# Changing a minibinder against arsenate reductase

The target was arsenate reductase from Gammaproteobacteria, an enzyme that reduces arsenate to arsenite. Its binding site spanned helices and loops and was largely polar, with several arginines among small residues such as threonine, serine, alanine and cysteine.

Target sequence: MITLYGIPNCDTVKRARQRLDAGNIQYRFHDFRRDGLEPALAQHWLQQLGADTVLNRRGTSWRALPDADKTDLDTARASALIVAHPSIVKRPVFDRDGALRVGFAKGEEDAVLAWLKG

Starting binder, 91 residues: ESRFERELKRLLRREVRRELRRYRRAGGDGEDLTPDSIIRIFATVYREGGDRAIEEFLEDVREDNPFLARFLRRLYRRFRRVIRRAYRRFR

Co-folded model of the target and the binder:
Amino acid sequence: MITLYGIPNCDTVKRARQRLDAGNIQYRFHDFRRDGLEPALAQHWLQQLGADTVLNRRGTSWRALPDADKTDLDTARASALIVAHPSIVKRPVFDRDGALRVGFAKGEEDAVLAWLKG
Amino acid sequence: ESRFERELKRLLRREVRRELRRYRRAGGDGEDLTPDSIIRIFATVYREGGDRAIEEFLEDVREDNPFLARFLRRLYRRFRRVIRRAYRRFR
């Protein structure tokens, strides 16, 4: 089972969904702005991928956070921050039966699609 | 908080608040944003590399939220002279 995590309005997420649909790749979409991310899932992503891969530090949601909230993050504090502010996470995130991959940059699309097909 | 950021808050807060209300009334999201956080973002990014850093930041925002990016670009264009002048004074 493939799950695509993202935000529907994001151009990169829209492009990913279009490519998966065109390739007849079955997936479930999880809108994490609307529905959030469960604490255990956020912690899992941080442990498997690392904070630098998971967190979108260049975005407005991250930059809007107080400096005190962003200092000396460990996995537990970063997980709590993601649960409180899901929009600080990079998107899309693909979960293929527990294997994780982040992003859908234009130069990586074919590689991501091949990875999703297994 | 830098002196640059503090001065921009003093000069711009009321007008940014007014524009943020309009943006939200027009259906714009960004519940995490306040007038002060918008000003902090502009001050922080401008200190990194002036107008060029702001344009790069706005392009990053556009990938996630084109409507927000358009709003922030409009604000920046409106306040660019004030931001530049304050930066020179308090950099």

All structures and outcomes here were computed, so they are plausible predictions that no measurement has verified. Each variant was made from the best design so far, called the working design, and compared with it. All changes were to the binder.

## R40M and I41W

With R40M and I41W, the binder was expected to bind less tightly. In its second helix, Arg40 had hydrogen-bonded to the backbone of target Ala64, and Ile41 had rested against target Arg63. The variant could not be placed reliably. Methionine cannot donate that hydrogen bond, and tryptophan may have been too bulky, but either change could have been responsible. The starting design stayed.

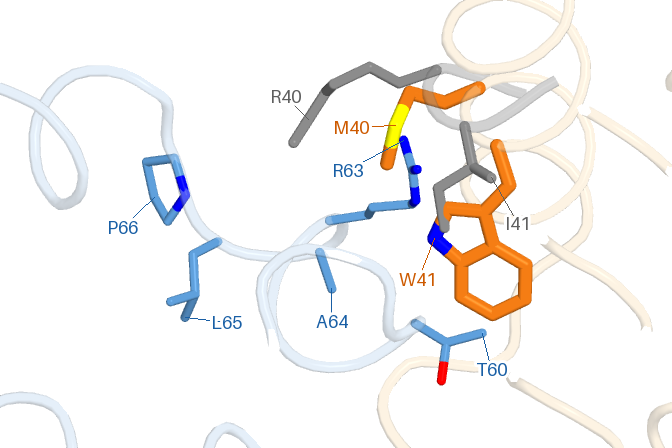
I41W and R40M near target Thr60, Arg63 and Ala64, with old side chains gray, new ones orange and target residues blue. These views use one predicted model apiece and draw its polar contacts as dashes; the text counts only contacts that most of the models share.

## N65Y

Following N65Y, the binder was predicted to bind more strongly. Its loop residue Asn65 had made no stable contact, whereas Tyr65 lay against target Asn9 and Cys10. The larger, flat ring probably covered surface that asparagine could not. Elsewhere, binder Glu31 gained a hydrogen bond to target Ser61, while binder Arg40 and Asp64 met target Pro66 and Cys10, respectively. N65Y was carried forward.

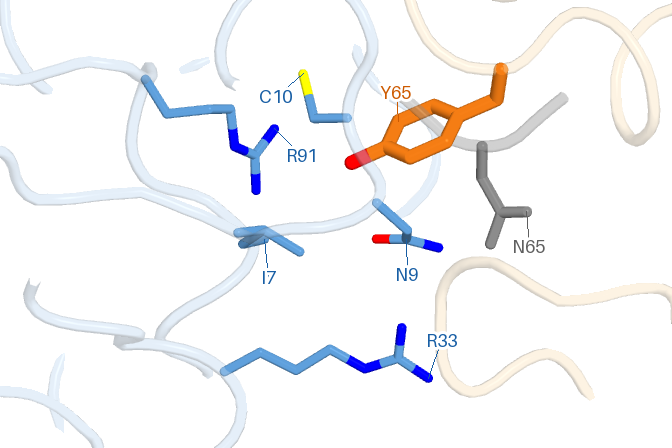
N65Y near target Ile7, Asn9 and Cys10.

## E5L

The E5L variant was computed to perform about on par with the working design. Neither glutamate nor leucine at this position in the binder's first helix engaged the target steadily. The hydrogen bond from binder Glu31 to target Ser61 disappeared at no evident cost. The change was not adopted.

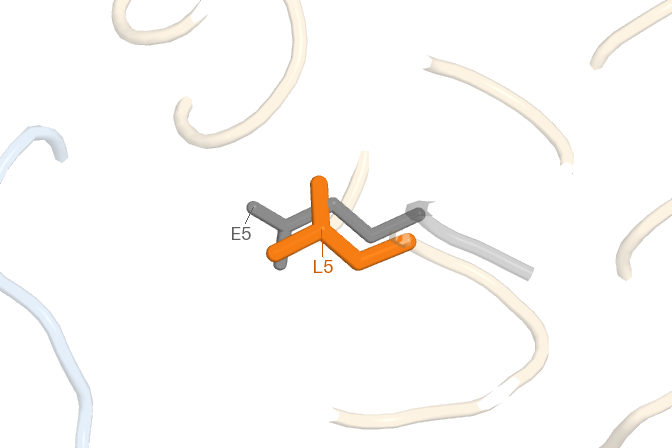
E5L, with no target residue close enough to draw.

## R40F and P66R

For R40F and P66R, the prediction was an increase in binding. Binder Phe40 stayed against target Ala64, giving up arginine's hydrogen bond there and its contact with target Pro66. In the binder's fourth helix, Pro66 had only grazed target Asp11, whereas Arg66 hydrogen-bonded to it through the backbone. Proline lacks a backbone NH, so replacing it plausibly supplied a donor. Binder Asp60 also settled against target Arg58. Both changes were kept, their separate contributions unknown.

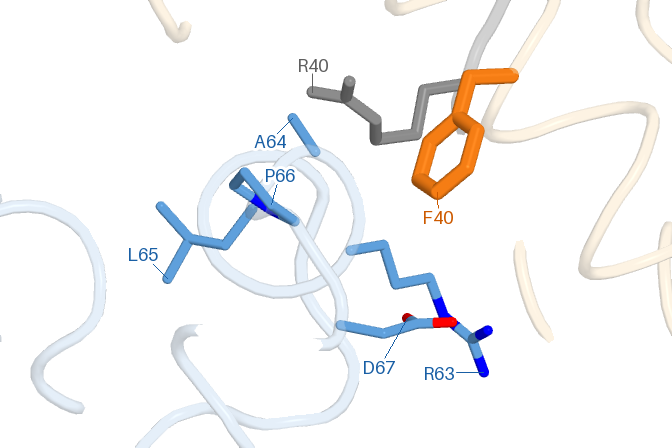
R40F near target Arg63, Ala64 and Pro66.

## I41N and Y65M

The modelled consequence of I41N and Y65M was weakened binding. Binder Ile41 had touched target Thr60, Arg63 and Ala64; asparagine lost Ala64 but hydrogen-bonded to the Thr60 backbone. Binder Met65 retained target Cys10 but lost Asn9, and binder Asp64 left Cys10. The new hydrogen bond apparently could not repay the lost packing, and neither change was kept.

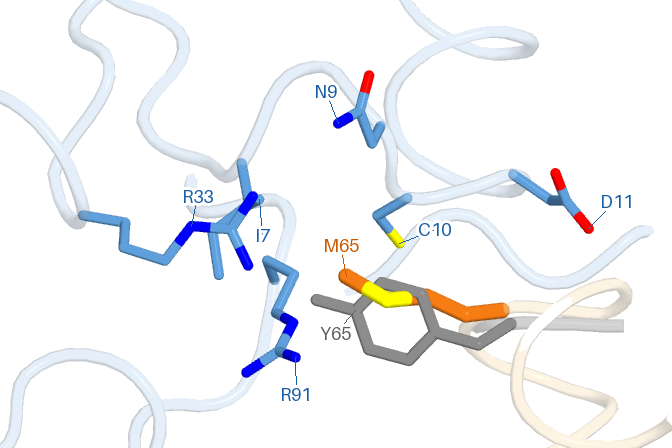
Y65M near target Asn9, Cys10 and Asp11.

## A69S

With A69S, the binder was expected to bind about as tightly. This position in its fourth helix had no lasting target contact before or after, so the added hydroxyl presumably had little to offer. The working design retained alanine.

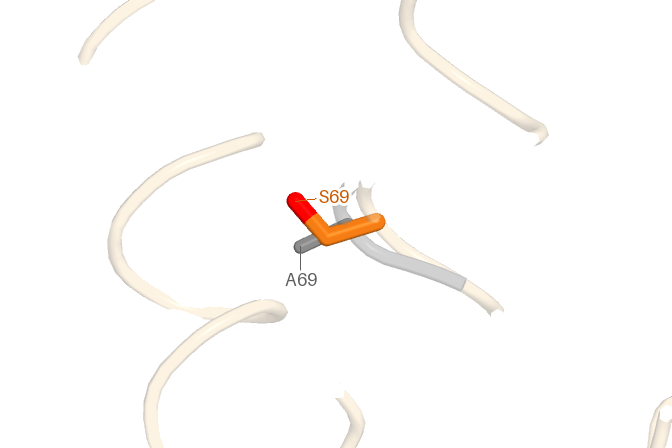
A69S, with no target residue near enough to show.

## Y65N and R66G

Following Y65N and R66G, the binder was predicted to bind more weakly. Binder Asn65 merely brushed target Asp11, and the packing of binder positions 64 and 65 on target Cys10 vanished, as did the ring's contact with Asn9. Binder Gly66 preserved the backbone hydrogen bond to target Asp11, which needs no side chain. That made the missing tyrosine the likelier cause. Both changes were discarded.

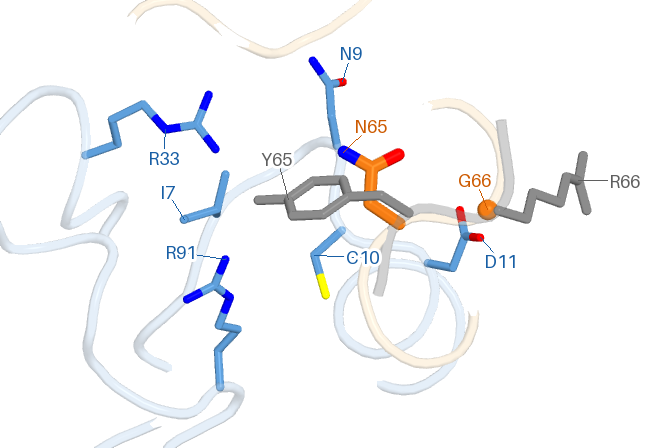
Y65N and R66G near target Asn9, Cys10 and Asp11.

## E5L and Y23F

The variant with E5L and Y23F was computed to outperform the working design. Neither position, both in the binder's first helix, made steady target contact, so direct contacts did not explain the gain. Elsewhere, target Thr60 gained a hydrogen bond from binder Glu31 and packing from binder Leu33, perhaps through a shift of their loop. E5L alone had been neutral in an earlier design, which suggested a role for Y23F or the combination. Both were carried forward.

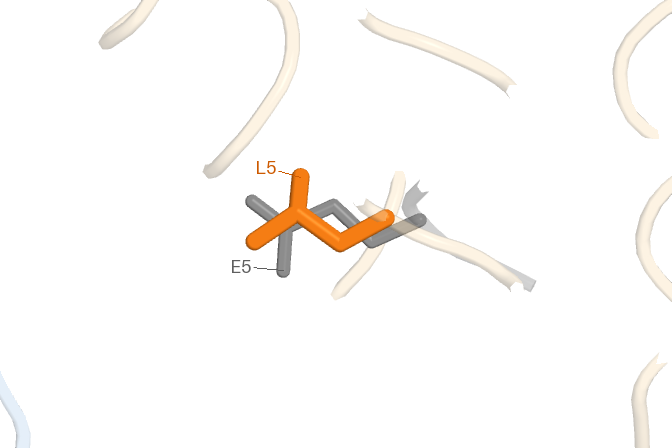
E5L, with no target residue within drawing distance.

## F40R and Y65Q

For F40R and Y65Q, the prediction was a large decrease in binding. Binder Arg40 exchanged packing on target Ala64 for a hydrogen bond to its backbone, and binder Gln65 left target Cys10 and scarcely reached Asn9. Binder Asp64 gained a salt bridge to target Arg91 but lost contacts with Cys10 and Thr12, while binder Leu33 left target Thr60. Flexible polar side chains seemed poor substitutes for the rings, and were not kept.

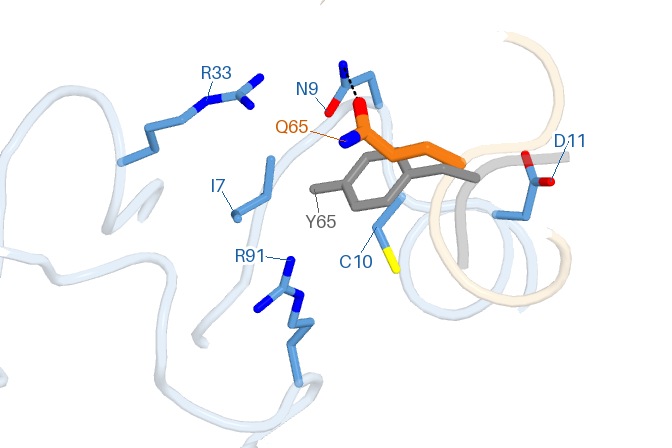
Y65Q near target Ile7, Asn9 and Cys10.

## L33N and L72N

The modelled consequence of L33N and L72N was greatly weakened binding. Leu33, in a binder loop, had leaned on target Thr60, which Leu72 in the binder's fourth helix only skimmed. No dependable arrangement of the complex emerged. The polar amides may have disrupted a nonpolar seat for the threonine, or the binder's own core. Both leucines stayed.

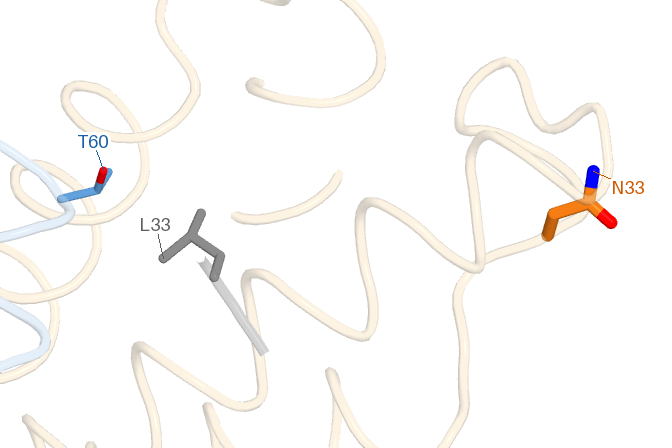
L33N near target Thr60, with the variant laid onto the earlier design's pose.

## F40R, Y65N and R66P

With F40R, Y65N and R66P, the binder was expected to bind far less tightly. All three restored starting residues. Binder Arg40 again traded packing on target Ala64 for a hydrogen bond, and binder Asn65 lost target Cys10. Binder Arg66 had by now formed a salt bridge as well as a backbone hydrogen bond with target Asp11; proline could only rest against it. Binder Glu31 also lost its bond to target Ser61. The result agreed with the earlier gains, and the reversions were dropped.

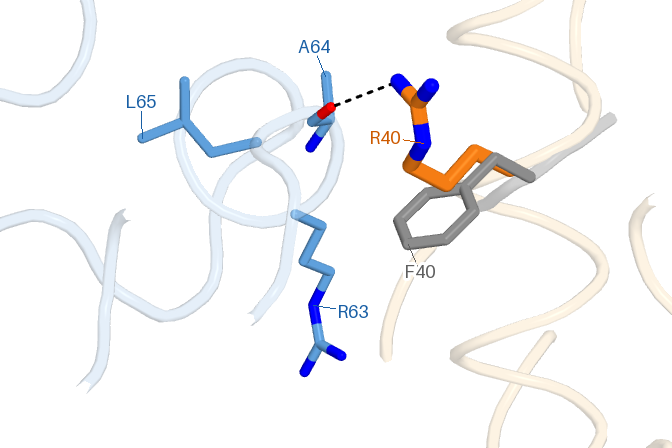
F40R near target Arg63, Ala64 and Leu65.

## F40W and D60W

Following F40W and D60W, the binder was predicted to bind much more weakly. Binder Phe40 had covered target Ala64, and Asp60, in the binder's third helix, had formed a salt bridge with target Arg58. The variant's placement was too uncertain to show new contacts. Lost charge pairing and excess bulk were both plausible causes, and the working design stood.

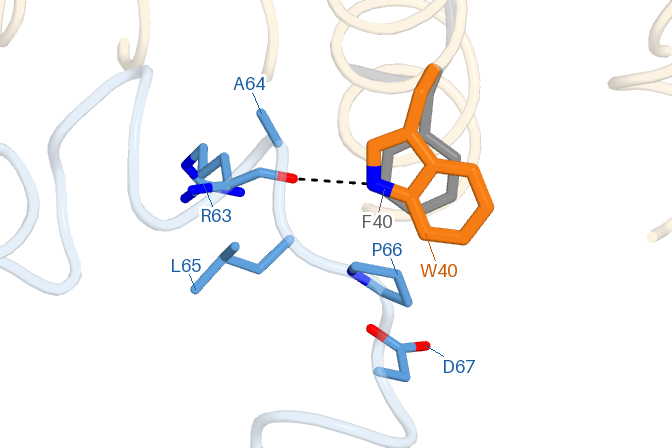
F40W near target Arg63, Ala64 and Pro66.

## E31F, D60Y and D64W

The variant with E31F, D60Y and D64W was computed to perform far worse than the working design. The rings did find partners: binder Phe31 met target Ile7, Arg33 and Ser87, binder Tyr60 met target Asn56 and Arg58, and binder Trp64 kept target Cys10 and Asp11. However, hydrogen bonds to target Thr60, Ser61 and Thr12 were lost, along with the Arg58 salt bridge and some packing on Ala64 and Thr60. Removing three carboxylates probably suited this arginine-rich surface badly. None of the changes was kept.

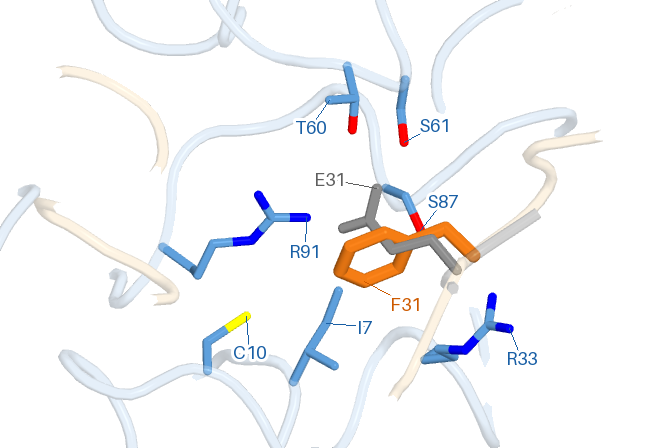
E31F near target Ile7, Arg33, Thr60, Ser61 and Ser87.

## G30A, A53G and F57L

For G30A, A53G and F57L, the prediction was an increase in binding. Binder positions 30, in a loop, and 53, in the third helix, had no steady target contact. The smaller binder Leu57 kept target Arg63 but released Thr60. Target Arg63 switched its salt bridge from binder Glu48 to Asp60, binder Asp64 paired with target Arg91, and binder Tyr65 regained target Asn9. Binder Val45 and Val61 lost their packing on the target. The interface may have resettled toward better charge pairing, though no change was isolated. All three were carried forward.

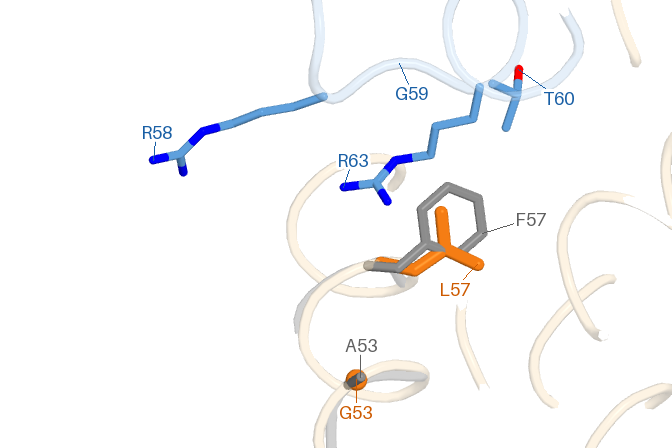
F57L and A53G with target Arg58, Thr60 and Arg63.

## F40V and I41E

The modelled consequence of F40V and I41E was severely weakened binding. Binder Phe40 and Ile41 had together covered target Thr60, Arg63 and Ala64, and without them no trustworthy placement was found. Valine may have been too short, and glutamate may have buried a charge where nonpolar packing was needed, despite the nearby arginine. The working design was unchanged.

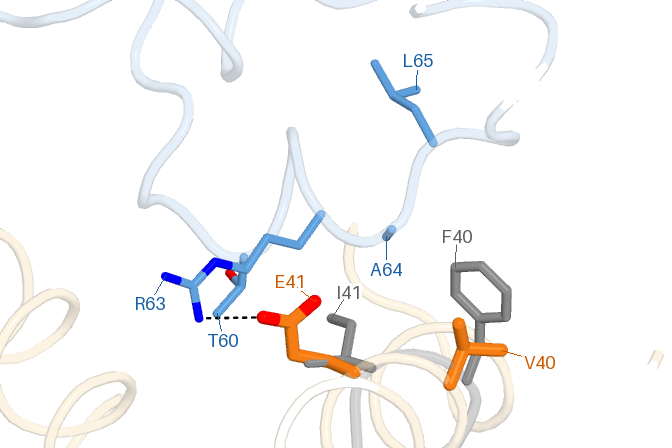
I41E and F40V near target Thr60, Arg63 and Ala64.

## D29S, E31Y and R66Y

With D29S, E31Y and R66Y, the binder was expected to bind much less tightly. Its loop residue Asp29 had hydrogen-bonded to target Asn9 and paired with target Arg33; serine hardly reached Asn9. Binder Tyr31 lay on those two residues but gave up hydrogen bonds to target Thr60 and Ser61. Binder Tyr66 kept only the backbone bond to target Asp11, and binder Asp64 lost its salt bridge to target Arg91. New packing apparently could not replace this polar network, and the variant was set aside.

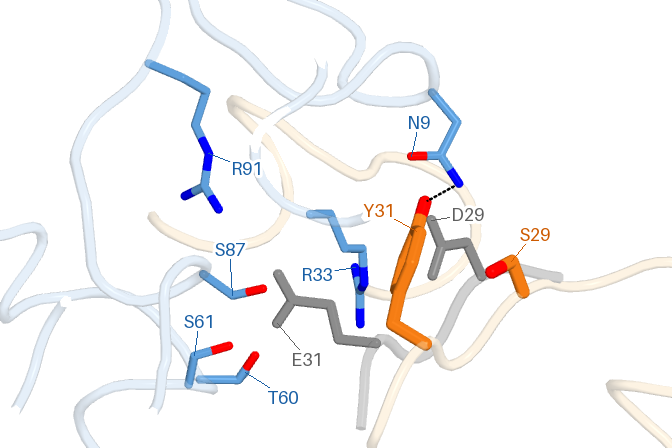
E31Y and D29S near target Asn9, Arg33, Thr60 and Ser61.

## E31R, E63A and R66K

Following E31R, E63A and R66K, the binder was predicted to bind far more weakly. Binder Arg31 still hydrogen-bonded to target Thr60 and Ser61, but brought positive charge close to target Arg33 and Arg91, probably causing repulsion. Binder Ala63 lost the backbone hydrogen bond to target Thr12. Binder Lys66 kept its backbone bond to target Asp11 but, although still positive, lost the salt bridge. Binder Leu33 also left target Thr60. These costs could not be separated, and nothing was kept.

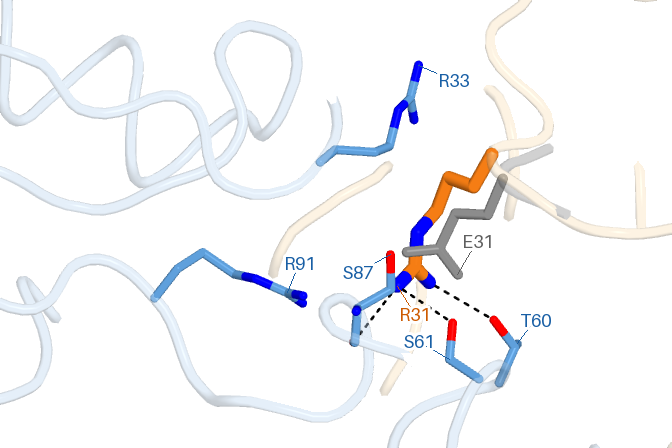
E31R near target Arg33, Thr60, Ser61 and Arg91.

## Y65N

The Y65N variant was computed to perform worse than the working design. Binder Tyr65 had covered target Asn9 and Cys10, whereas asparagine only grazed Asp11, and binder Asp64 lost its hydrogen bond to target Thr12. This single change isolated the value of the tyrosine, which perhaps also steadied its neighbour. Tyr65 stayed.

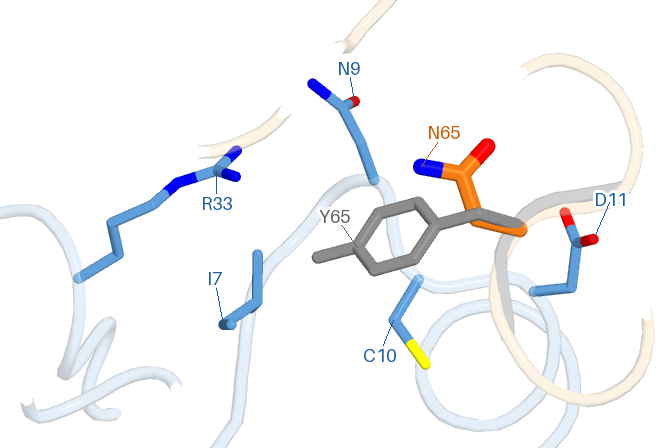
Y65N near target Asn9, Cys10 and Asp11.

## The final design and what the target favored

The best design carried E5L, Y23F, G30A, R40F, A53G, F57L, N65Y and P66R. It was predicted to bind far better than the start, with a confidently modelled interface.

Final sequence: ESRFLRELKRLLRREVRRELRRFRRAGGDAEDLTPDSIIFIFATVYREGGDRGIEELLEDVREDYRFLARFLRRLYRRFRRVIRRAYRRFR

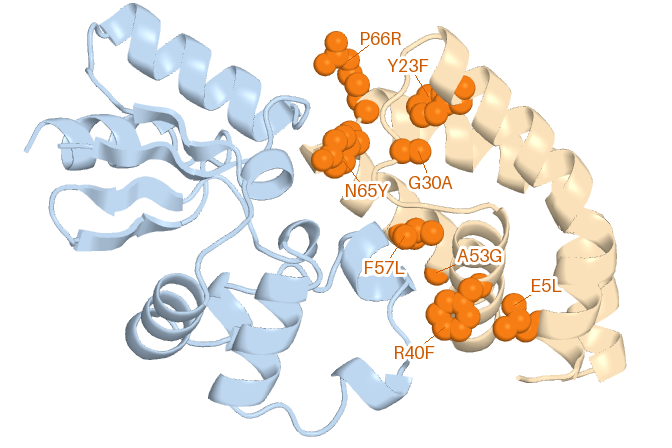
The whole final complex, with the target pale blue, the binder pale orange and side chains that differ from the start as orange spheres.

The predictions favored a tyrosine at binder position 65, against target Asn9 and Cys10. This was the firmest lesson, because single changes tested it in both directions.

The other preferences were inferred from combined changes. Acidic side chains suited the basic surface: binder Asp29 paired with target Arg33, Asp60 with target Arg58 and Arg63, and Asp64 with target Arg91, while binder Glu31 hydrogen-bonded to target Thr60 and Ser61. Binder Glu63, Asp64 and Arg66 held target Asp11 and Thr12 through hydrogen bonds, with the arginine adding a salt bridge. The patch formed by target Thr60, Arg63 and Ala64 favored nonpolar partners, supplied by binder Leu33, Phe40, Ile41 and Leu57.

The predictions disfavored variants that put polar residues at binder positions 33, 40 or 41, positive charge at 31, or proline at 66. They also argued against tryptophan at 40 or 41, and against replacing the interface carboxylates with aromatic rings, even where those rings made new contacts.